# A nanobody against ribosome-binding factor A

Our target is ribosome-binding factor A from an unclassified Geminocystis: MANSRRVEKVSSLIKREISQMLISEIKDDRVGAGMVSITEVEMSGDLQHAKVFVSIYGTDSAKNETMEGLKACTAFVRKSLGKRISLRHTPEIRFVEDSSLEKGDNLINLINRITPKDNPLTEEE

Our starting nanobody, numbered sequentially along its chain: EVQLVESGGGLVQAGESLRLSCAASGSIAGIWRRGWYRQPPGKQREGVAAIRNSGRTYYAESVKGRFAISKANAKNTVYLQMNSLRPEDTAVYYCKVRAVDGKYWGQGTQVTVSS

Predicted complex (target, then binder):
């Protein structure tokens, strides 16, 4: 089980490397239909799974096309990530469109919408 | 068949503090998030706090500034520090884990805050 510092470092590393791949290495025309940025990478505690949240600027049709292109490139992205980072196991990658309403969890997403993420723990601990 | 076990509940007076703990009886692979939920008497269960593996925390507005969620990775344990308790914090508190294979819930621990 990875500690918080390692999880944060791995998340940041994956975010940076995949962002670079979006600019220079992913050649699927569907990915170019909208403007894509990586907003967040969430890691599972064992570092075996990564949710890569993306924000896509464009029409709804462009957003759908971009997501299909990203899904089609998942194997390529995972393979390239394995060459770029030094992890014992390259995590499974899943692209998820960033929605201001949800991040795949029901009650945690509700908490996020009601409660701002600013909290006293970051000031004291 | 992994079970989550809460501890640390009890009866306290308003303004006092309690610390809840949640431990798993075994290993859970692929944990996304850990959290605390509560069910006040006669009401629906509601979210209280959550913590991601990165250490980032989230709170319901009603507890923000009074409650603090934390984790101890070496012990595979999640905590809820509850300060400045109020009678409206009276509830059964549940631990929840969201993992790749689904959700895990504890059986709950009673917290009662008298005025």
């Amino acid at each position: 089980m990875a500690n918080s510092r390692r999880v944060e470092k791995v998340s940041s590393l994956i975010k940076r490397e995949i962002s670079q791949m979006l600019i220079s290495e992913i050649k699927d025309d569907r990915v170019g239909a909208g403007m894509v940025s990586i907003t967040e990478v969430e890691m599972s505690g064992d570092l075996q799974h990564a949710k890569v949240f993306v924000s896509i600027y464009g029409t709804d049709s462009a957003k759908n096309e971009t997501m299909e292109g990203l899904k089609a490139c998942t194997a390529f992205v995972r393979k390239s990530l394995g060459k770029r980072i030094s992890l014992r196991h390259t995590p499974e990658i899943r692209f998820v469109e960033d929605s201001s309403l949800e991040k795949g969890d029901n009650l945690i997403n509700l908490i996020n919408r009601i409660t701002p993420k600013d909290n006293p723990l970051t000031e004291e601990e | 068949e992994v079970q989550l076990v809460e501890s640390g509940g009890g009866l306290v007076q308003a303004g006092e503090s309690l610390r809840l703990s949640c431990a798993a009886s075994g290993s859970i692979a692929g944990i996304w998030r850990r959290g605390w939920y509560r069910q006040p008497p006669g009401k629906q269960r509601e979210g209280v706090a959550a913590i991601r593996n990165s250490g980032r925390t989230y709170y319901a507005e009603s507890v923000k500034g009074r409650f603090a969620i934390s984790k101890a990775n070496a012990k595979n344990t999640v905590y809820l520090q509850m300060n400045s308790l109020r009678p409206e914090d009276t509830a059964v508190y549940y631990c929840k884990v969201r993992a790749v294979d689904g959700k895990y819930w504890g059986q709950g621990t009673q917290v009662t805050v008298s005025s």

Every structure and effect on binding here is a computed best guess, not a measurement.

## The three binding loops

We begin with phenylalanine in place of the binder's Trp32, in CDR1. When it goes in, predicted binding declines sharply. The tryptophan lies against the target's Glu42, Met43, Ser44, His49, Ala50 and Lys51. A smaller ring may cover that patch less well here, but the variant has no reliable pose to inspect. The starting design remains our incumbent, the best so far.

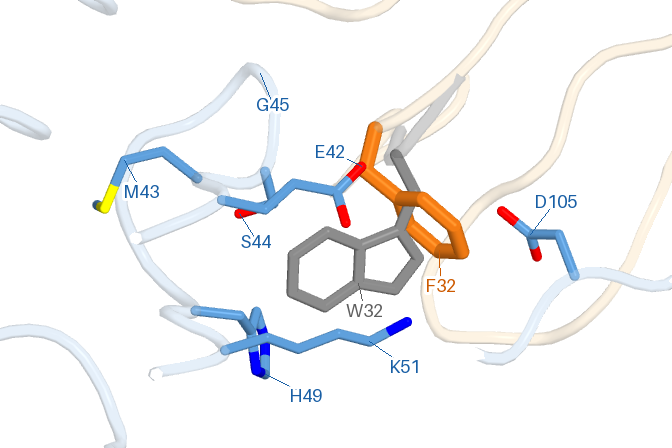
Phenylalanine (orange) in place of Trp32 (gray), overlaid on the earlier pose, with target residues including Glu42, His49 and Lys51 in blue. Dashes in these pictures mark polar contacts in a single prediction; some don't hold up in repeat predictions, and the text doesn't count them.

As for tyrosine in place of Arg56, in CDR2, this binder is predicted to hold the target far more loosely. The arginine forms a salt bridge with the target's Glu40, which neutral tyrosine cannot do. That loss may be why no convincing complex emerges.

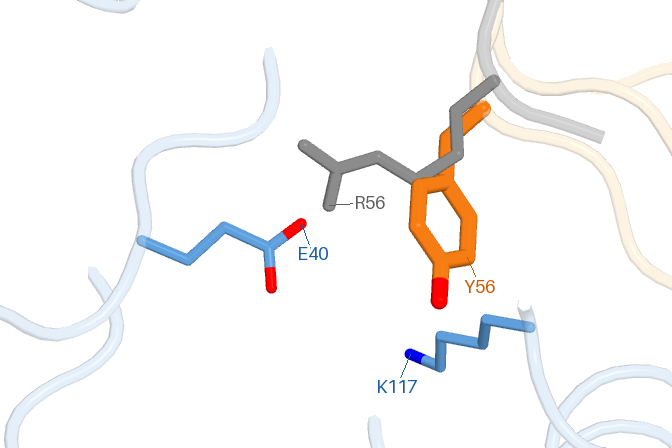
Tyrosine in place of Arg56, overlaid on the earlier pose near the target's Glu40 and Lys117.

So here's the deal with phenylalanine in place of Tyr59 in CDR2, plus leucine in place of Val100 in CDR3: modelled binding is much worse. Tyr59 only grazes the target's Leu121, while Val100 rests on its His49. The variant cannot be placed with confidence, and we cannot divide the blame.

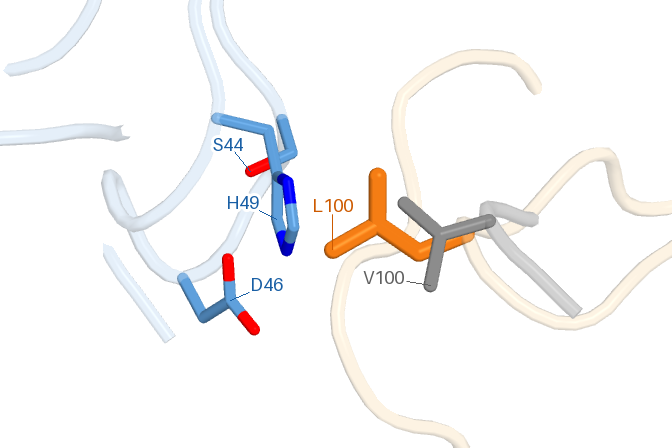
Leucine in place of Val100, overlaid on the earlier pose beside the target's Ser44, Asp46 and His49.

When we introduce valine in place of Tyr58 in CDR2 and lysine in place of Arg98 in CDR3, predicted binding improves. Neither position touches the target consistently, before or after. The pose shifts, but the contacts don't explain the gain. Both substitutions go forward in the new incumbent.

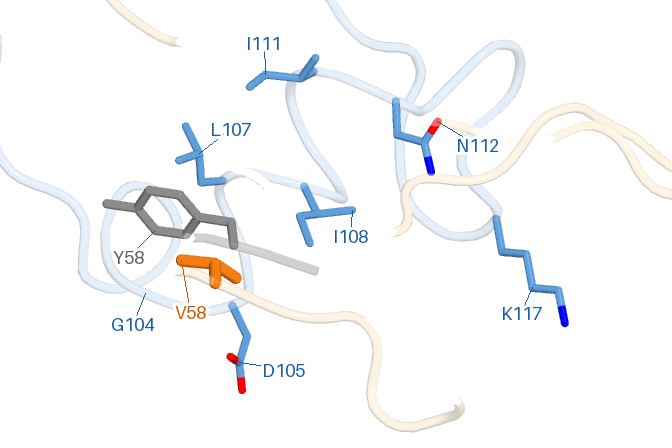
Valine in place of Tyr58, with target residues including Leu107, Ile108 and Ile111.

## CDR1 and the binder's positions 58 and 98

The next step puts arginine in place of Gly30 and lysine in place of Arg33, both in CDR1, and the expected grip is far looser. In the incumbent, Gly30's backbone hydrogen-bonds to the target's Asp46, and Arg33 forms a salt bridge with the target's Glu42. The variant has no trustworthy pose. Lysine keeps the charge, so arginine's shape or glycine's flexibility may matter.

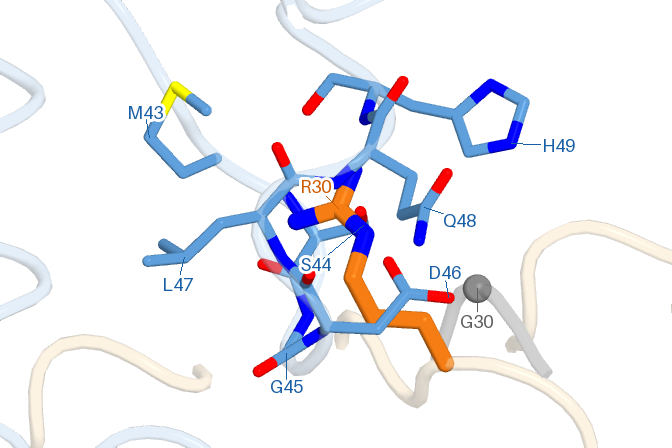
Arginine in place of Gly30, overlaid on the earlier pose along the target's Met43 through His49.

Here's the story with tyrosine back in place of Val58 and aspartate in place of Lys98: the nanobody is predicted to bind about the same. In a shifted pose, the tyrosine meets the target's Ile108, where valine had no lasting partner, and position 98 still has none. An extra contact need not bring a gain, and the incumbent stays.

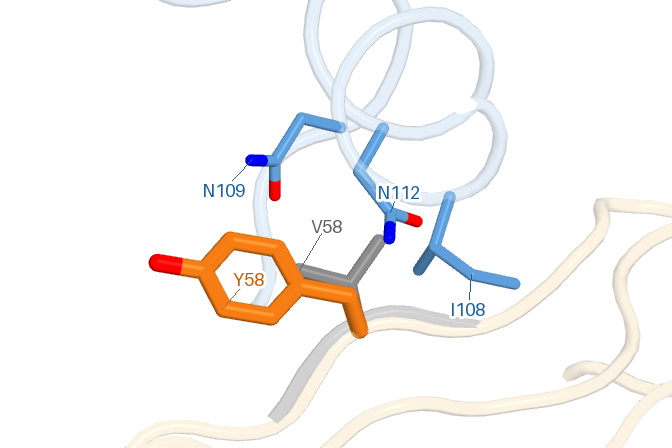
Tyrosine in place of Val58, with the old binder overlaid on the new pose near the target's Ile108, Asn109 and Asn112.

When the incumbent takes glutamate in place of Arg33 and phenylalanine in place of Val58, computed binding falls steeply. Val58 has no stable contact to lose, whereas Arg33 pairs with the target's Glu42. Repulsion between two glutamates is a plausible cause, though with two substitutions and no dependable pose, that remains an inference.

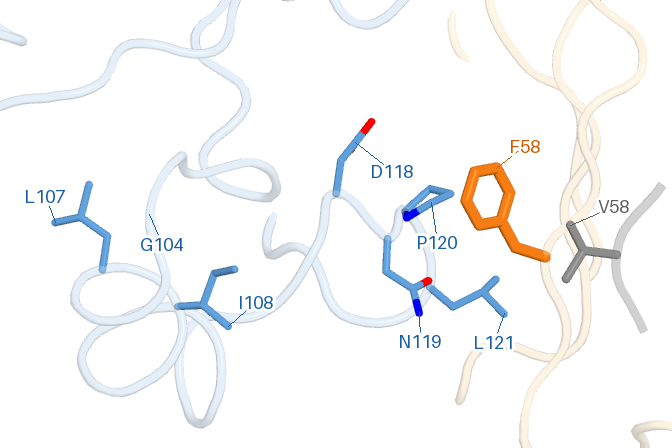
Phenylalanine in place of Val58, with target residues including Leu107, Ile108, Pro120 and Leu121.

Regarding aspartate in place of Lys98 alone, this binder is expected to perform much like the incumbent. Neither side chain holds a target contact. The pose moves, bringing the binder's Arg34 against the target's Met1 and the binder's Tyr37 against the target's Ile114, to no clear benefit. We keep lysine.

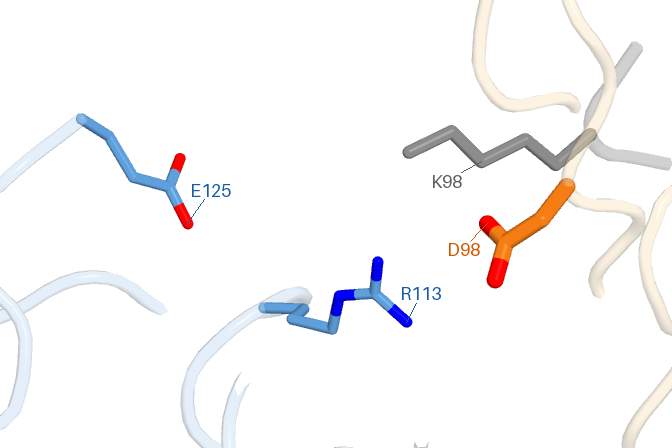
Aspartate in place of Lys98, with the target's Arg113 and Glu125.

## Along CDR1

So what about proline in place of the binder's Ala29? It is predicted to bind better. Both residues merely brush the target's Asp46, so that contact offers no explanation. The pose shifts, and since proline restricts the backbone, it may steady a useful loop shape. Pro29 joins the incumbent.

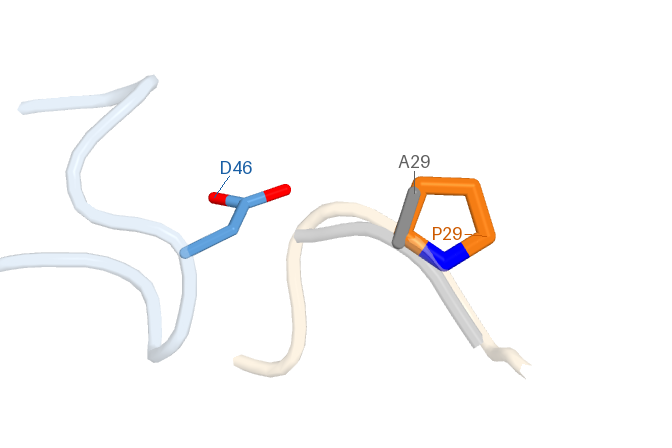
Proline in place of Ala29, with the old binder overlaid on the new pose beside the target's Asp46.

When tyrosine enters this incumbent in place of Trp32, predicted binding drops a long way. The ring loses the target's Ala50 but keeps the rest of its patch, and the binder's Arg56 gains a salt bridge to the target's Asp118. Those changes hardly explain so large a fall. Perhaps the hydroxyl sits poorly here, since burying a polar group without a partner is costly.

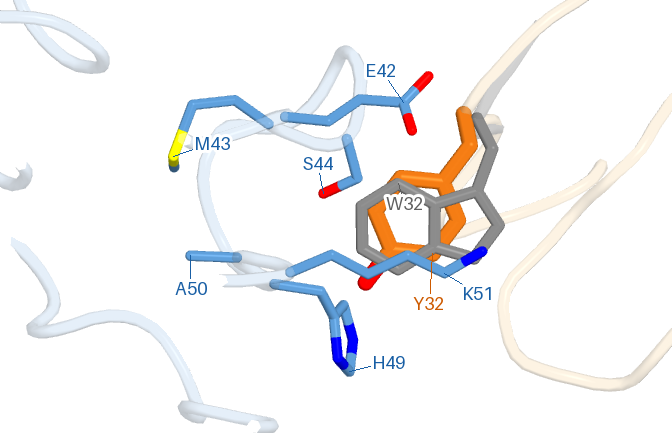
Tyrosine in place of Trp32, with target residues including Glu42, His49, Ala50 and Lys51.

As for proline in place of Arg33 with histidine in place of CDR2's Arg52, the modelled hold is far weaker. The incumbent's Arg33 pairs with the target's Glu42, and its Arg52 with the target's Glu40 and Asp118. The variant finds no convincing pose. Losing two positive charges opposite these acids probably hurts, and proline may also distort the loop.

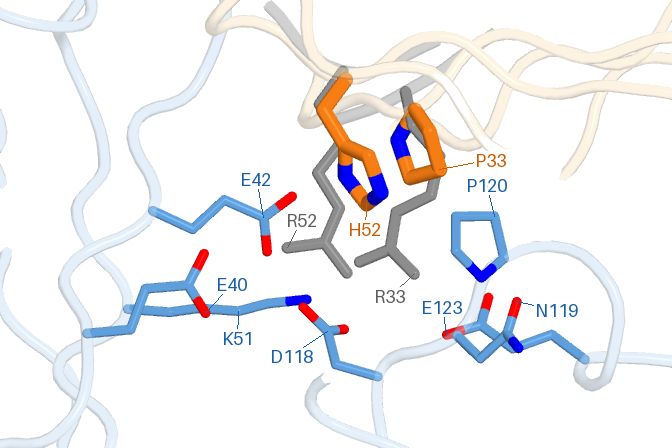
Proline in place of Arg33 and histidine in place of Arg52, overlaid on the earlier pose near the target's Glu40, Glu42 and Asp118.

Here's the deal with tyrosine in place of the binder's Ile31: predicted binding is much worse. It preserves isoleucine's packing against the target's Met1 and the backbone hydrogen bond with the target's Gly45, and adds packing on that glycine. The contacts don't account for the loss, though the loop may prefer a smaller, branched side chain.

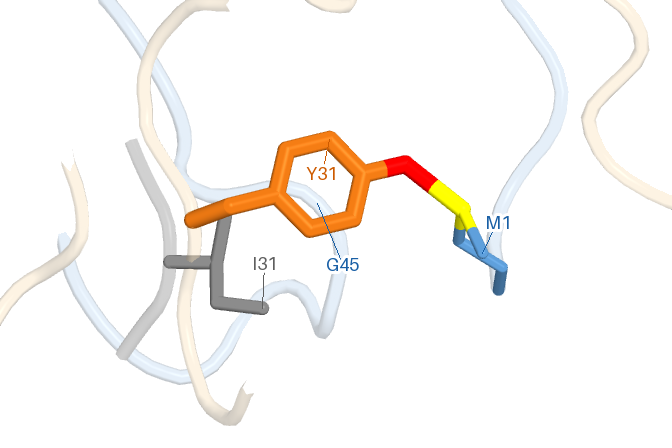
Tyrosine in place of Ile31, with the target's Met1 and Gly45.

## Around the target's Lys51 and C-terminal region

When arginine returns in place of the binder's Lys98, predicted binding holds steady. In the current incumbent, that lysine sits near the target's Lys51, a like charge. Arginine, in a shifted pose, makes no persistent contact. Escaping that repulsion apparently buys little, and lysine stays.

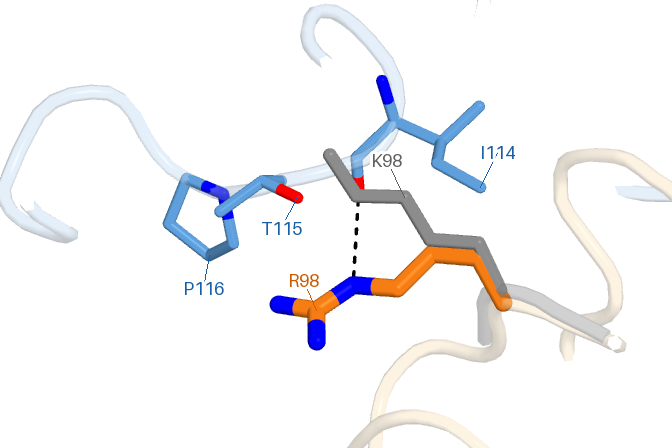
Arginine in place of Lys98, with the old binder overlaid on the new pose near the target's Ile114, Thr115 and Pro116.

Turning to tryptophan in place of the binder's Ala50, in CDR2, we expect binding much like the incumbent's. Alanine touches the target's Pro120, while tryptophan reaches its Leu107 and Leu121 as the pose moves. The binder's Arg33 gains a hydrogen bond to the target's Lys103 backbone, Arg52 packs against the target's Glu42, and Arg56 pairs with the target's Asp105. This looks like an even trade, and we keep alanine.

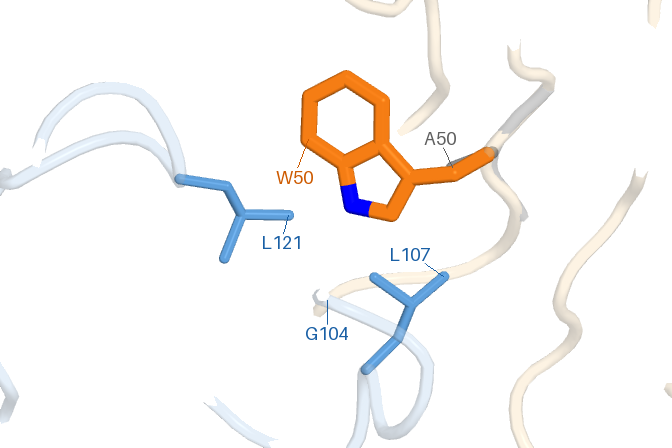
Tryptophan in place of the binder's Ala50, with the old binder overlaid on the new pose near the target's Gly104, Leu107 and Leu121.

So here's where we land with arginine in place of Gly30 and phenylalanine in place of Arg33: the nanobody's computed binding is far worse. No reliable pose shows whether position 30 keeps its backbone bond to the target's Asp46, and phenylalanine cannot replace the salt bridge to the target's Glu42. Either substitution could be responsible.

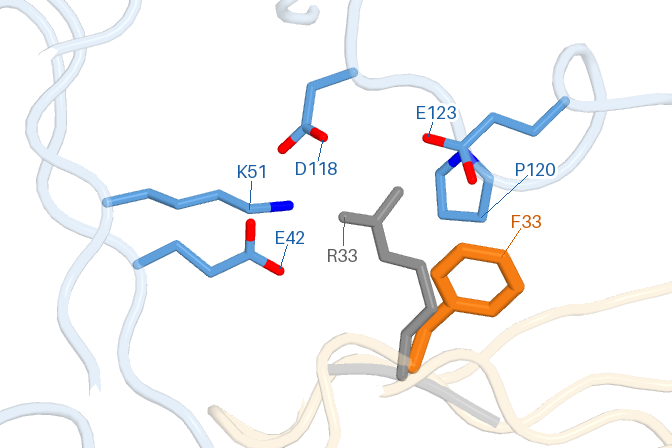
Phenylalanine in place of Arg33, overlaid on the earlier pose with target residues including Glu42 and Lys51.

When phenylalanine in place of Trp32 is introduced into the present incumbent, predicted binding improves, and we keep it. The ring gives up the target's Ala50 but retains its Glu42, Met43, Ser44, His49 and Lys51. The binder's Arg33 also no longer sits close to that lysine, which may ease repulsion. This same substitution fared very badly in our first step, so its effect appears to depend on some combination of the binder's Pro29, Val58 and Lys98.

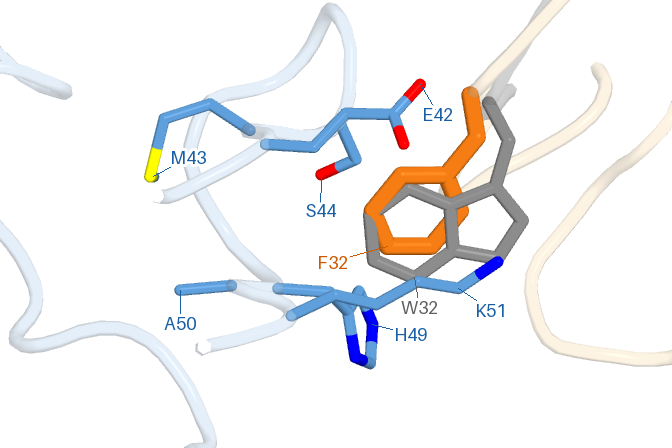
Phenylalanine in place of Trp32, with the target's Glu42, Met43, Ser44, His49, Ala50 and Lys51.

## The interface as a whole

The best design carries Pro29, Phe32, Val58 and Lys98, and is predicted to bind far better than the start, through a confidently modelled interface.

Its sequence is: EVQLVESGGGLVQAGESLRLSCAASGSIPGIFRRGWYRQPPGKQREGVAAIRNSGRTVYAESVKGRFAISKANAKNTVYLQMNSLRPEDTAVYYCKVKAVDGKYWGQGTQVTVSS

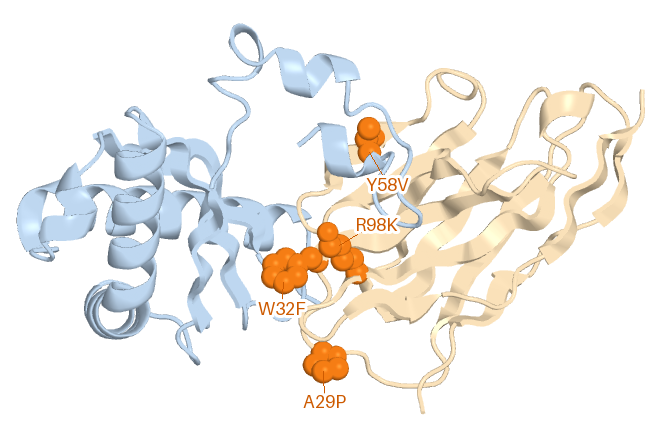
The final complex, with the target pale blue, the binder pale orange and the side chains that differ from the start as orange spheres.

What does this target want? The predictions favor a CDR1 that lays the backbone of Gly30 and Ile31 against the target's Asp46 and Gly45, with an aromatic ring at binder position 32 covering the patch around the target's Met43 and His49. Whether tryptophan or phenylalanine serves better depends on the rest of the binder. Proline at 29 helps, perhaps by shaping the loop.

They also favor keeping the binder's arginines at 33, 52 and 56 opposite the target's acidic Glu42 and Glu40, although only Arg56 is tested alone. The binder's polar Asn53 and Lys71 hydrogen-bond to the target's Ser4 but are never varied, while its Val58 and Val100 rest on the target's Leu121 and His49. Binder positions 50 and 98 appear more forgiving.

On the binder, the predictions argue against tyrosine at 31, 32 or 56, and against combinations that give up Gly30 or the arginines facing those acids.